The target was the HigA family addiction module antidote protein.

Target sequence: MFTLQKPMHPGEFIREVYLEPLELQIGTFAEKLGVDTSTVSRLVNQKADLSYEMALRLSKALGRSADSWMKMQIAYGLYRAQDKVNLEEVEVVYRPRNLDAPEKQVHEFYENI

Starting minibinder sequence: SAEEMLAEIKDVAENGTDDPEKLRKEIKRQYLKTKEARKSWTPAQKEAYKSLMRRIIPKLQKLLD

Modelled complex:
């Protein structure tokens, strides 16, 4: 079993996979990204979430698509939010009624791709 | 020794796992294992280290994409 128990923060990933192994200083990295050093520092110390703008900058500087970087942030953000939200207070507004559309009708729908 | 440590990193780059989580952990392990020793390495040894680590990182990126 190799599934992560907790998604990695994008900043932690950047630090451990790029900065530390390549001995790349935060100030030098920030210069290459075209941002203030404090912006990079907050990200890699997990004090800030990954923004859409930063994902685009990272995709050019380090590779991987910006979408790939944002997926990592989304996983982390959703994991963190689970401890902060009380879903019992949330009411269902819409849900497909499988009781009125049994499995047979749903099955036929998918077969008519 | 530096030669032994660099040879181990080279083995990871050439024969390392295709499991992305294990490969990420291996990158961290090699960084931590060599951290103190690298302070005393020659410039050529330090550059060899960076070159080998640069070979592992794209493998991880490809496995994660």
């Amino acid at each position: 079993m190799f599934t992560l128990q907790k998604p990695m923060h994008p900043g932690e990933f950047i630090r451990e996979v790029y900065l530390e192994p390549l001995e790349l200083q935060i100030g030098t990295f920030a210069e290459k990204l075209g941002v203030d050093t404090s912006t990079v520092s907050r990200l890699v110390n997990q004090k800030a979430d990954l923004s859409y703008e930063m994902a685009l900058r990272l995709s050019k500087a380090l590779g991987r698509s910006a979408d790939s970087w944002m997926k990592m942030q989304i996983a982390y953000g959703l994991y963190r939010a689970q401890d902060k939200v009380n879903l019992e207070e949330v009411e269902v507004v819409y849900r497909p009624r499988n009781l009125d559309a049994p499995e047979k009708q749903v099955h036929e729908f998918y077969e008519n791709i | 020794s530096a030669e032994e440590m660099l040879a181990e990193i080279k083995d990871v780059a050439e024969n390392g796992t295709d499991d992305p989580e294990k490969l990420r952990k291996e990158i961290k392990r090699q960084y931590l294992k060599t951290k103190e020793a690298r302070k005393s390495w020659t410039p050529a040894q330090k550059e060899a280290y960076k070159s080998l680590m640069r070979r592992i990182i794209p493998k991880l990126q490809k496995l994660l994409d």

All structures and changes in binding described here were computed, not measured.

The first mutant placed methionine at the binder's Asp19, proline at Arg24 and methionine at Ile57. Asp19, in a loop, had no steady target contact. Arg24, in helix 2, had packed against target Met8, Phe13 and Val17 and formed a salt bridge with Glu16, while Ile57, in helix 3, had rested on target Val17, Tyr18 and Leu22. Predicted binding deteriorated sharply, and no reliable pose emerged. Proline cannot form a salt bridge and tends to disrupt helices, although its share of the loss was not isolated.

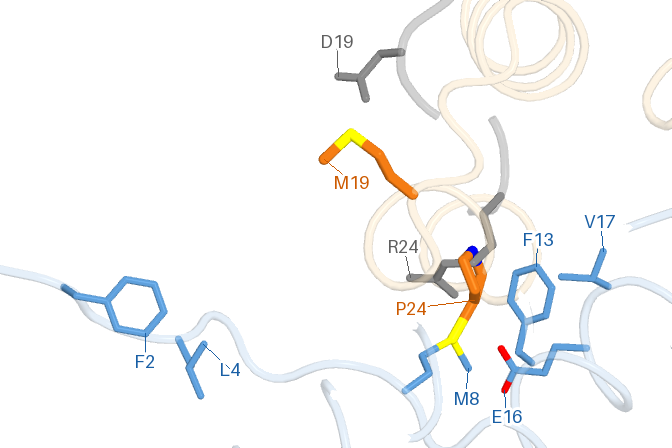
Proline in place of Arg24 and methionine in place of Asp19, near target Met8, Phe13, Glu16 and Val17, with old side chains gray, new ones orange and target residues blue. Each close-up shows one of several predicted models, with close polar atoms joined by dashes; the text follows the consensus of the predictions, so the two can differ.

The starting design remained the parent, meaning the best design so far, and next received leucine in place of Asp19, glutamine in place of Lys50 and tyrosine in place of Gln61. Lys50, in helix 3, had only grazed target Leu22 and Glu23. Gln61, in the same helix, had hydrogen-bonded to target Tyr18 and the Leu62 backbone and packed against Arg64. This mutant was predicted to lose much of its affinity. Its placement on the target was uncertain, but a bulky ring may have fitted poorly where glutamine had bonded.

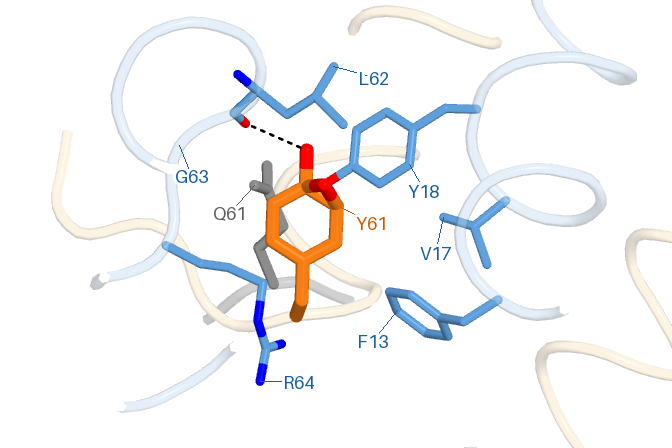
Tyrosine in place of Gln61, with target Tyr18, Leu62, Gly63 and Arg64.

Methionine was then tried in place of the binder's Lys28, a helix 2 residue that lay against target Glu16 and formed a salt bridge with it. Predicted affinity was neither gained nor lost, and the parent was kept. Met28 still packed on Glu16, and binder Tyr31 picked up contact with target Pro21. The charge at position 28 thus appeared dispensable, perhaps because Arg24 paired with the same glutamate.

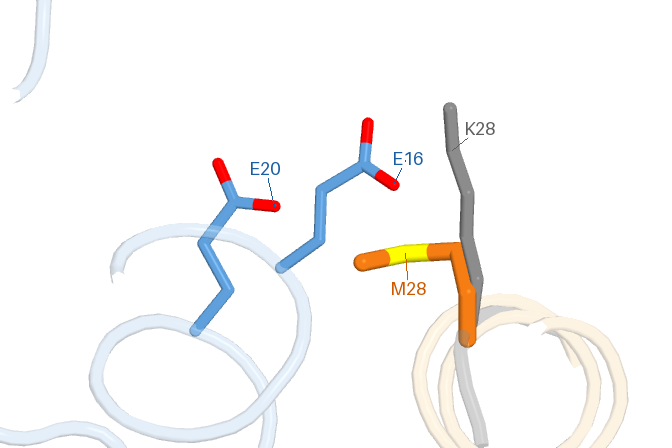
Methionine in place of Lys28, with target Glu16 and Glu20.

The next mutant had asparagine in place of the binder's Tyr31, which packed against target Glu20 from helix 2. It showed a gain in predicted affinity and became the parent. Asn31 also packed against Glu20. A small polar side chain may have been comfortable beside that acidic residue, but the contacts did not explain the gain.

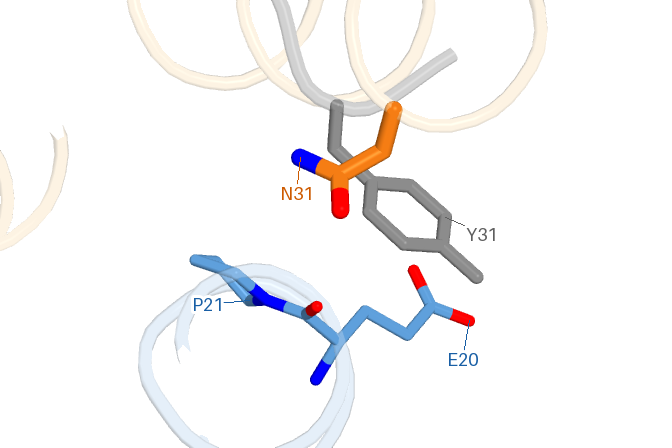
Asparagine in place of Tyr31, with target Glu20 and Pro21.

Methionine in place of the binder's Ile57 was next tested alone, at the hydrophobic patch of target Val17, Tyr18 and Leu22. The model suggested that this mutant bound less strongly, and it was dropped. Met57 reached the same residues, so the difference may have lain in shape: branched isoleucine could fill the patch with less loss of freedom than flexible methionine.

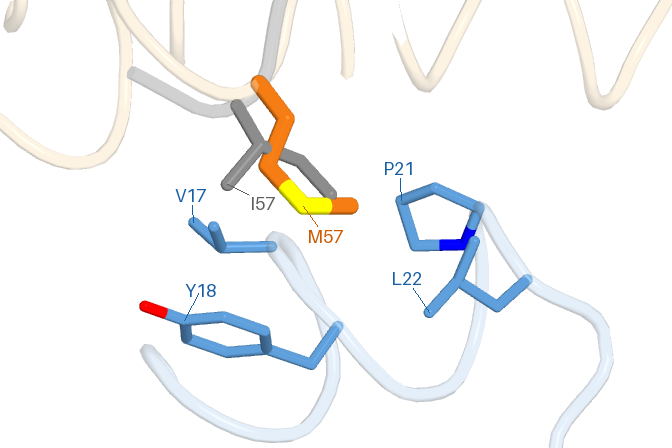
Methionine in place of Ile57, with target Val17, Tyr18, Pro21 and Leu22.

Glutamate in place of the binder's Lys28, alanine in place of Leu60 and glutamate in place of Gln61 were introduced together. Lys28 had paired with target Glu16, Leu60 had packed on Val17 from helix 3, and Gln61 had bonded to Tyr18 and leaned on Arg64. The mutant bound far worse in the prediction and had no dependable pose. Glu28 may have repelled target Glu16, and alanine offered little hydrophobic surface, but the effects could not be separated.

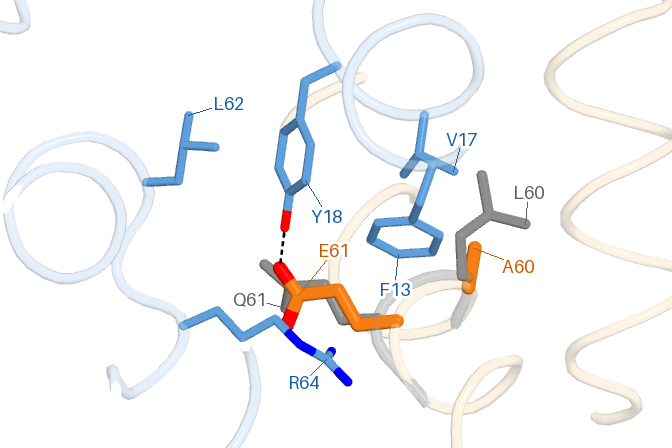
Glutamate in place of Gln61 and alanine in place of Leu60, with target Phe13, Val17, Tyr18 and Arg64.

Another mutant carried lysine in place of the binder's Glu21, glutamate in place of Arg24 and lysine in place of Gln61. Glu21, in helix 2, had merely brushed target Gln5. Arg24 had contacted target Met8 and Glu16, and Gln61 had contacted Tyr18 and Arg64. Computed binding deteriorated greatly, with no trustworthy pose. Repulsion was a plausible cause, since Glu24 would face target Glu16 and Lys61 would face target Arg64.

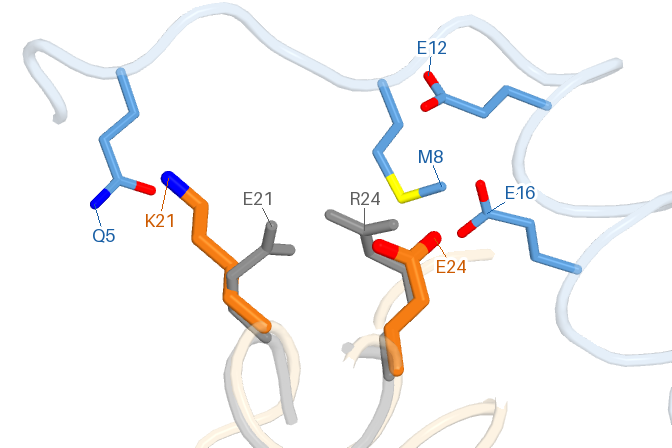
Glutamate in place of Arg24 and lysine in place of Glu21, laid onto the parent's pose, with target Gln5, Met8, Glu12 and Glu16.

Lysine in place of the binder's Arg24 was then combined with tyrosine in place of Arg54 and glutamate in place of Leu64. Arg24 had engaged target Met8 and Glu16, and Arg54, in helix 3, had scarcely reached Leu22. Leu64, at the end of that helix, had nestled against target Phe13, Arg64, Ser68, Trp69 and Met72. The mutant was predicted to lose affinity. Lys24 packed on target Phe13 without bridging to Glu16, Tyr54 lay on Leu22, and Glu64 kept only target Arg64, now through a salt bridge. Binder Lys28 switched from target Glu16 to Glu12, and binder Arg38 lost its salt bridge with Glu23. The new charge pairs apparently did not repay the lost interactions.

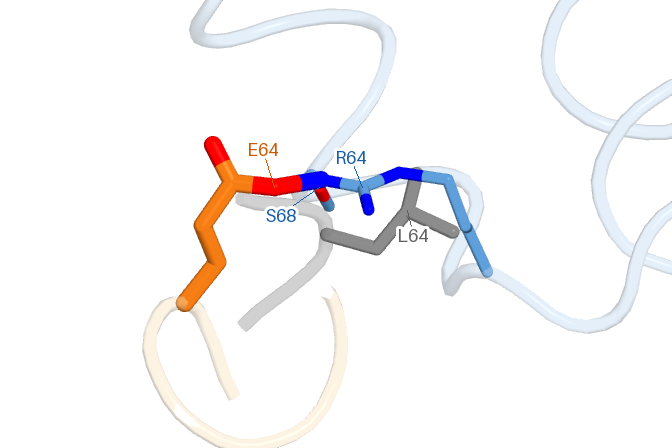
Glutamate in place of Leu64, with the parent laid onto the new pose, near target Arg64 and Ser68.

The following mutant had asparagine in place of the binder's Arg24, tryptophan in place of Lys28 and valine in place of Leu60. Both basic residues had formed salt bridges with target Glu16, and Leu60 had covered Val17. Much of the predicted affinity was lost, and the binder could not be placed with confidence. Leaving Glu16 without either positive partner may have contributed, as may the shorter reach of valine.

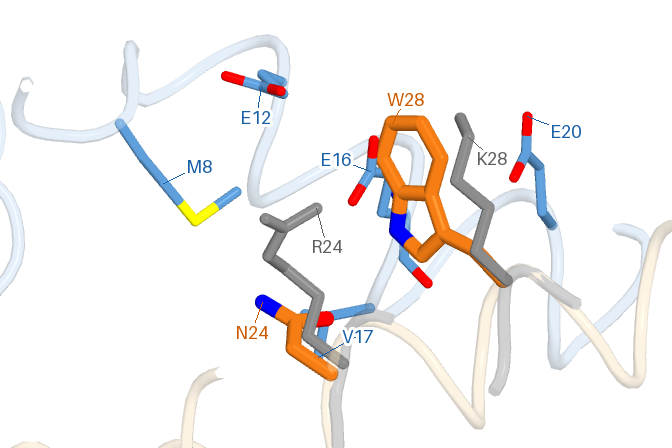
Tryptophan in place of Lys28 and asparagine in place of Arg24, laid onto the parent's pose, with target Met8, Glu16, Val17 and Glu20.

Lysine in place of the binder's Arg38, methionine in place of Lys50 and glutamine in place of Leu64 came next. Arg38 had formed a salt bridge from helix 2 to target Glu23, Lys50 had packed on that glutamate, and Leu64 had occupied the site around target Phe13 and Trp69. The computed result was a large loss in affinity. Lys38 kept the salt bridge and Met50 moved onto target Leu22, but Gln64 retained only Phe13 and Met72. Binder Asn31 and Gln61 also lost packing. A polar amide in a largely hydrophobic site was the likeliest cause, though it was not tested alone.

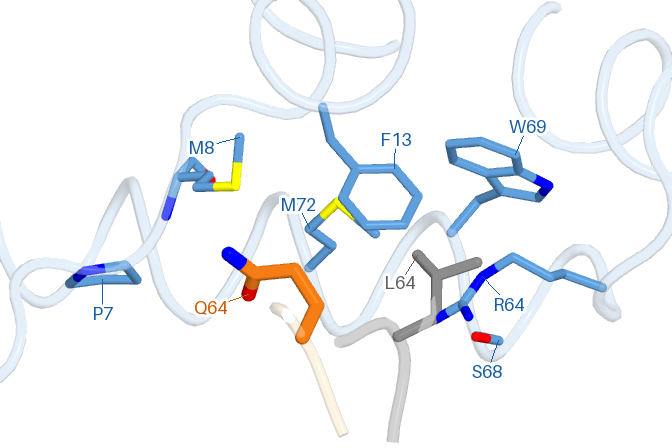
Glutamine in place of Leu64, with target Phe13, Arg64, Ser68, Trp69 and Met72.

At the binder's C-terminus, asparagine was put in place of Gln61, lysine in place of Leu64 and glutamate in place of Asp65. Gln61 had bonded to target Tyr18, Leu64 had packed against Phe13 and its neighbors, and Asp65 had formed a salt bridge with target Arg64. This mutant was expected to bind much less strongly. Asn61 still touched target Arg64 but lost the Tyr18 bond, and Lys64 had no steady contact. Glu65 lay against target Arg64 and Ser68 and made a backbone hydrogen bond to Lys71, without the salt bridge. The loss again suggested a need for hydrophobic packing at binder position 64, and perhaps for length at 61.

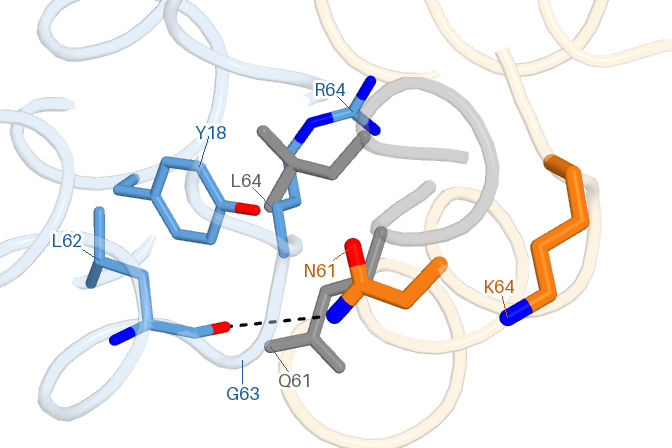
Asparagine in place of Gln61 and lysine in place of Leu64, with the parent laid onto the new pose, near target Tyr18, Leu62 and Arg64.

Asparagine in place of the binder's Arg24, which had contacted target Met8 and Glu16, was then examined alone. The mutant bound far worse in the model. Asn24 touched only target Phe13. This swap was enough for a large loss, probably because a short, neutral side chain supplied neither the reach nor the charge of arginine.

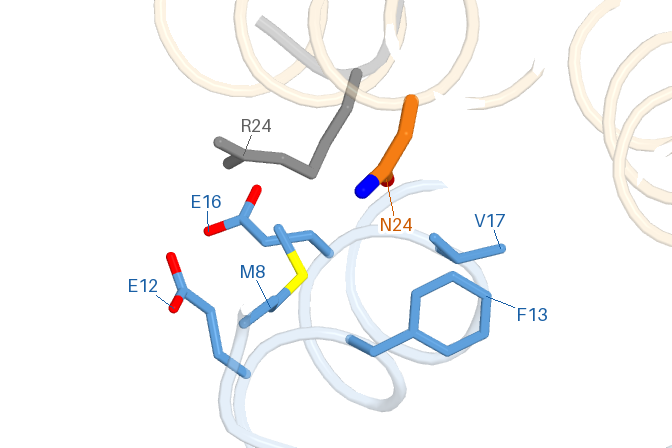
Asparagine in place of Arg24, with target Met8, Phe13, Glu16 and Val17.

The next swap put leucine in place of the binder's Lys50, which had packed against target Glu23 without a salt bridge. Predicted binding improved, and this mutant became the parent. Leu50 packed on target Leu22, plausibly extending the hydrophobic contact made by binder Ile57. Met50 had also reached Leu22, but any benefit there could have been masked by the accompanying swaps.

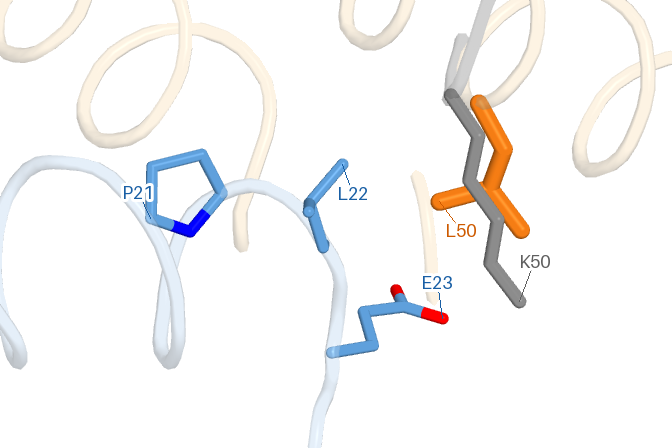
Leucine in place of Lys50, with target Pro21, Leu22 and Glu23.

Arginine was tried in place of the binder's Lys59, a helix 3 residue with no steady target contact. The mutant was predicted to keep the affinity of the parent and was not adopted. Arg59 likewise stayed off the target, as suited a neutral result. The salt bridge from binder Asp65 to target Arg64 disappeared at no evident cost.

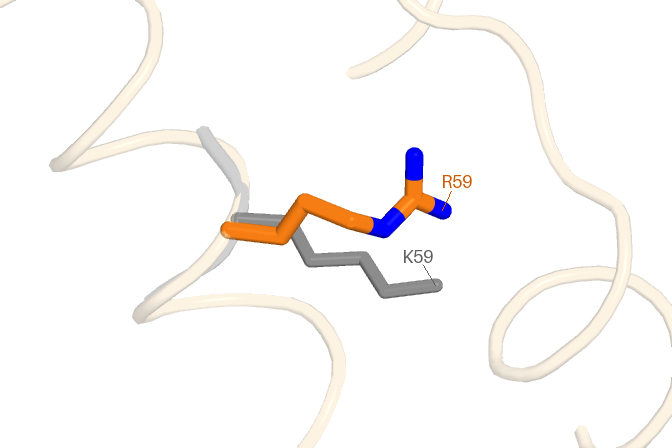
Arginine in place of Lys59, with no target residue close enough to be drawn.

Serine was then put in place of the binder's Arg24, which in this parent packed on target Met8, Phe13 and Val17 and paired with Glu16. Computed affinity fell steeply. Ser24 hydrogen-bonded to Glu16 but made none of the packing contacts. Binder Ile57 also lost target Val17, Leu60 lost Phe13, and Asp65 lost its salt bridge, suggesting that arginine helped seat helix 3 as well.

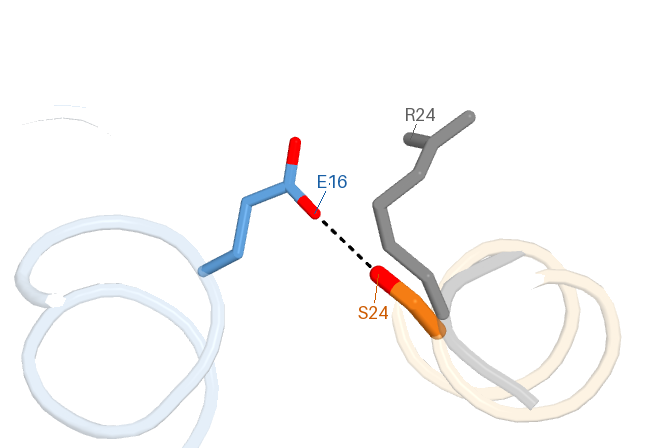
Serine in place of Arg24, with the parent laid onto the new pose, near target Glu16.

A further mutant had tyrosine in place of the binder's Asn31, serine in place of Thr34 and glutamate in place of Gln61. Asn31 had packed on target Glu20 and Pro21, and Thr34, in helix 2, had no steady contact. Gln61 had packed on target Tyr18 and Arg64 and bonded to Tyr18 and the Leu62 backbone. The prediction was a gain in affinity, and all three swaps were carried forward. Tyr31 kept the same partners and Ser34 stayed off the target. Glu61 held Tyr18 and Arg64, added packing on target Gly63 and bonded to its backbone. Binder Met53 gained target Pro21, Leu64 made a backbone bond to Ser68, and Asp65 left target Arg64 for Ser65. A negative charge beside target Arg64 may have helped, although no salt bridge formed and no swap was isolated. The earlier failure containing Glu61 may therefore have come from its companion swaps.

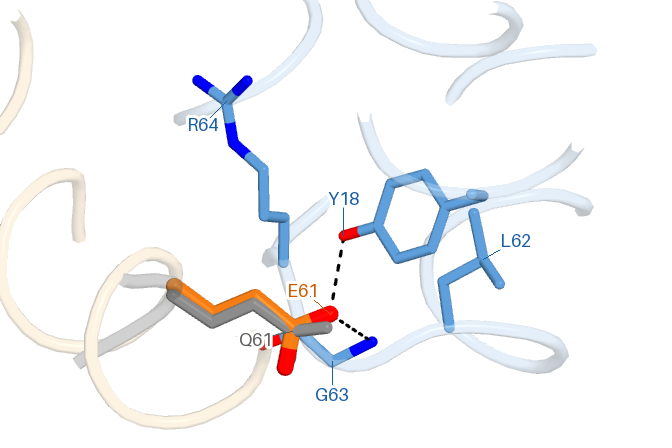
Glutamate in place of Gln61, with target Tyr18, Leu62, Gly63 and Arg64.

Asparagine in place of the binder's Arg24 was retested in this new parent, where arginine still contacted target Met8, Phe13, Val17 and Glu16. The mutant was predicted to bind much less strongly. Asn24 only hydrogen-bonded to Glu16. Binder Tyr31 gained bonds to target Glu20 and the Glu16 backbone, but Ile27 lost target Pro21, Leu60 lost Phe13 and Glu61 lost its Gly63 bond. As with serine, a hydrogen bond seemed a poor substitute for combined charge and packing.

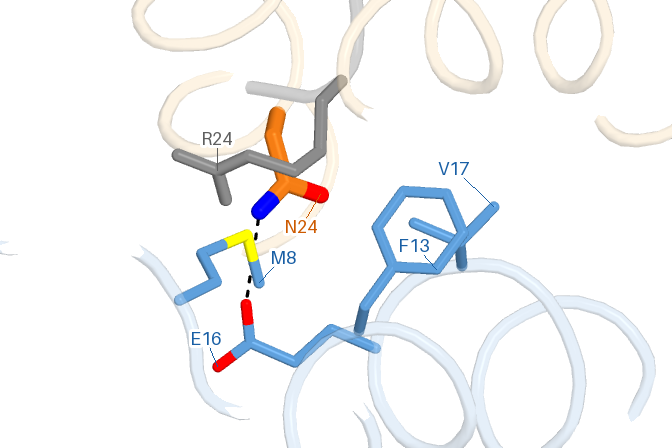
Asparagine in place of Arg24, with target Met8, Phe13, Glu16 and Val17.

Arginine was also tested in place of the binder's Lys28, which packed on target Glu16 and formed a salt bridge with it. The mutant bound about equally in the model, and the parent was retained. Arg28 kept those contacts and added a salt bridge to target Glu20. Together with the methionine result, this suggested that salt bridges from this position added little.

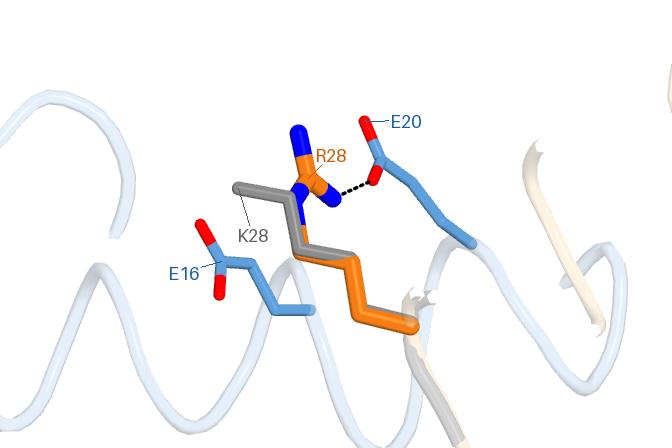
Arginine in place of Lys28, with target Glu16 and Glu20.

The best design differed from the start by serine in place of Thr34, leucine in place of Lys50 and glutamate in place of Gln61, with position 31 back at tyrosine. It had a confidently modelled interface and was predicted to bind far better than the starting design.

Final sequence: SAEEMLAEIKDVAENGTDDPEKLRKEIKRQYLKSKEARKSWTPAQKEAYLSLMRRIIPKLEKLLD

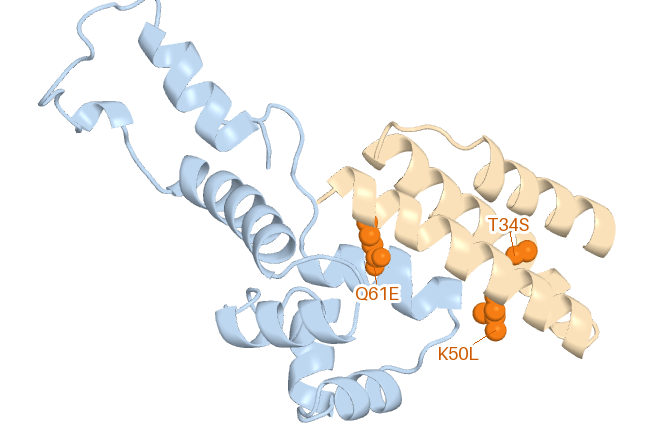
The whole final complex, with the target pale blue, the binder pale orange and side chains that differ from the start as orange spheres.

Overall, the predictions favored arginine at binder position 24, where it both packed on target Met8, Phe13 and Val17 and paired with Glu16. Every mutant lacking it fared worse. Along helix 3 they favored hydrophobic side chains: leucine at 50 for target Leu22, isoleucine rather than methionine at 57 for Val17, Tyr18 and Leu22, and leucines at 60 and 64 for the surface around Phe13. Position 61 suited glutamate or glutamine, which could bond to target Tyr18 and the adjacent loop backbone. Binder Ile27, Tyr49 and Met53 surrounded target Pro21 and Arg38 paired with Glu23, though none was tested alone. Position 28 accepted lysine, arginine or methionine, and position 31 asparagine or tyrosine. The predictions argued most clearly against short polar residues at 24. On the weaker evidence of combined swaps, they also argued against acidic residues facing target Glu16, smaller residues at 60, tyrosine, lysine or asparagine at 61, and polar or charged residues at 64.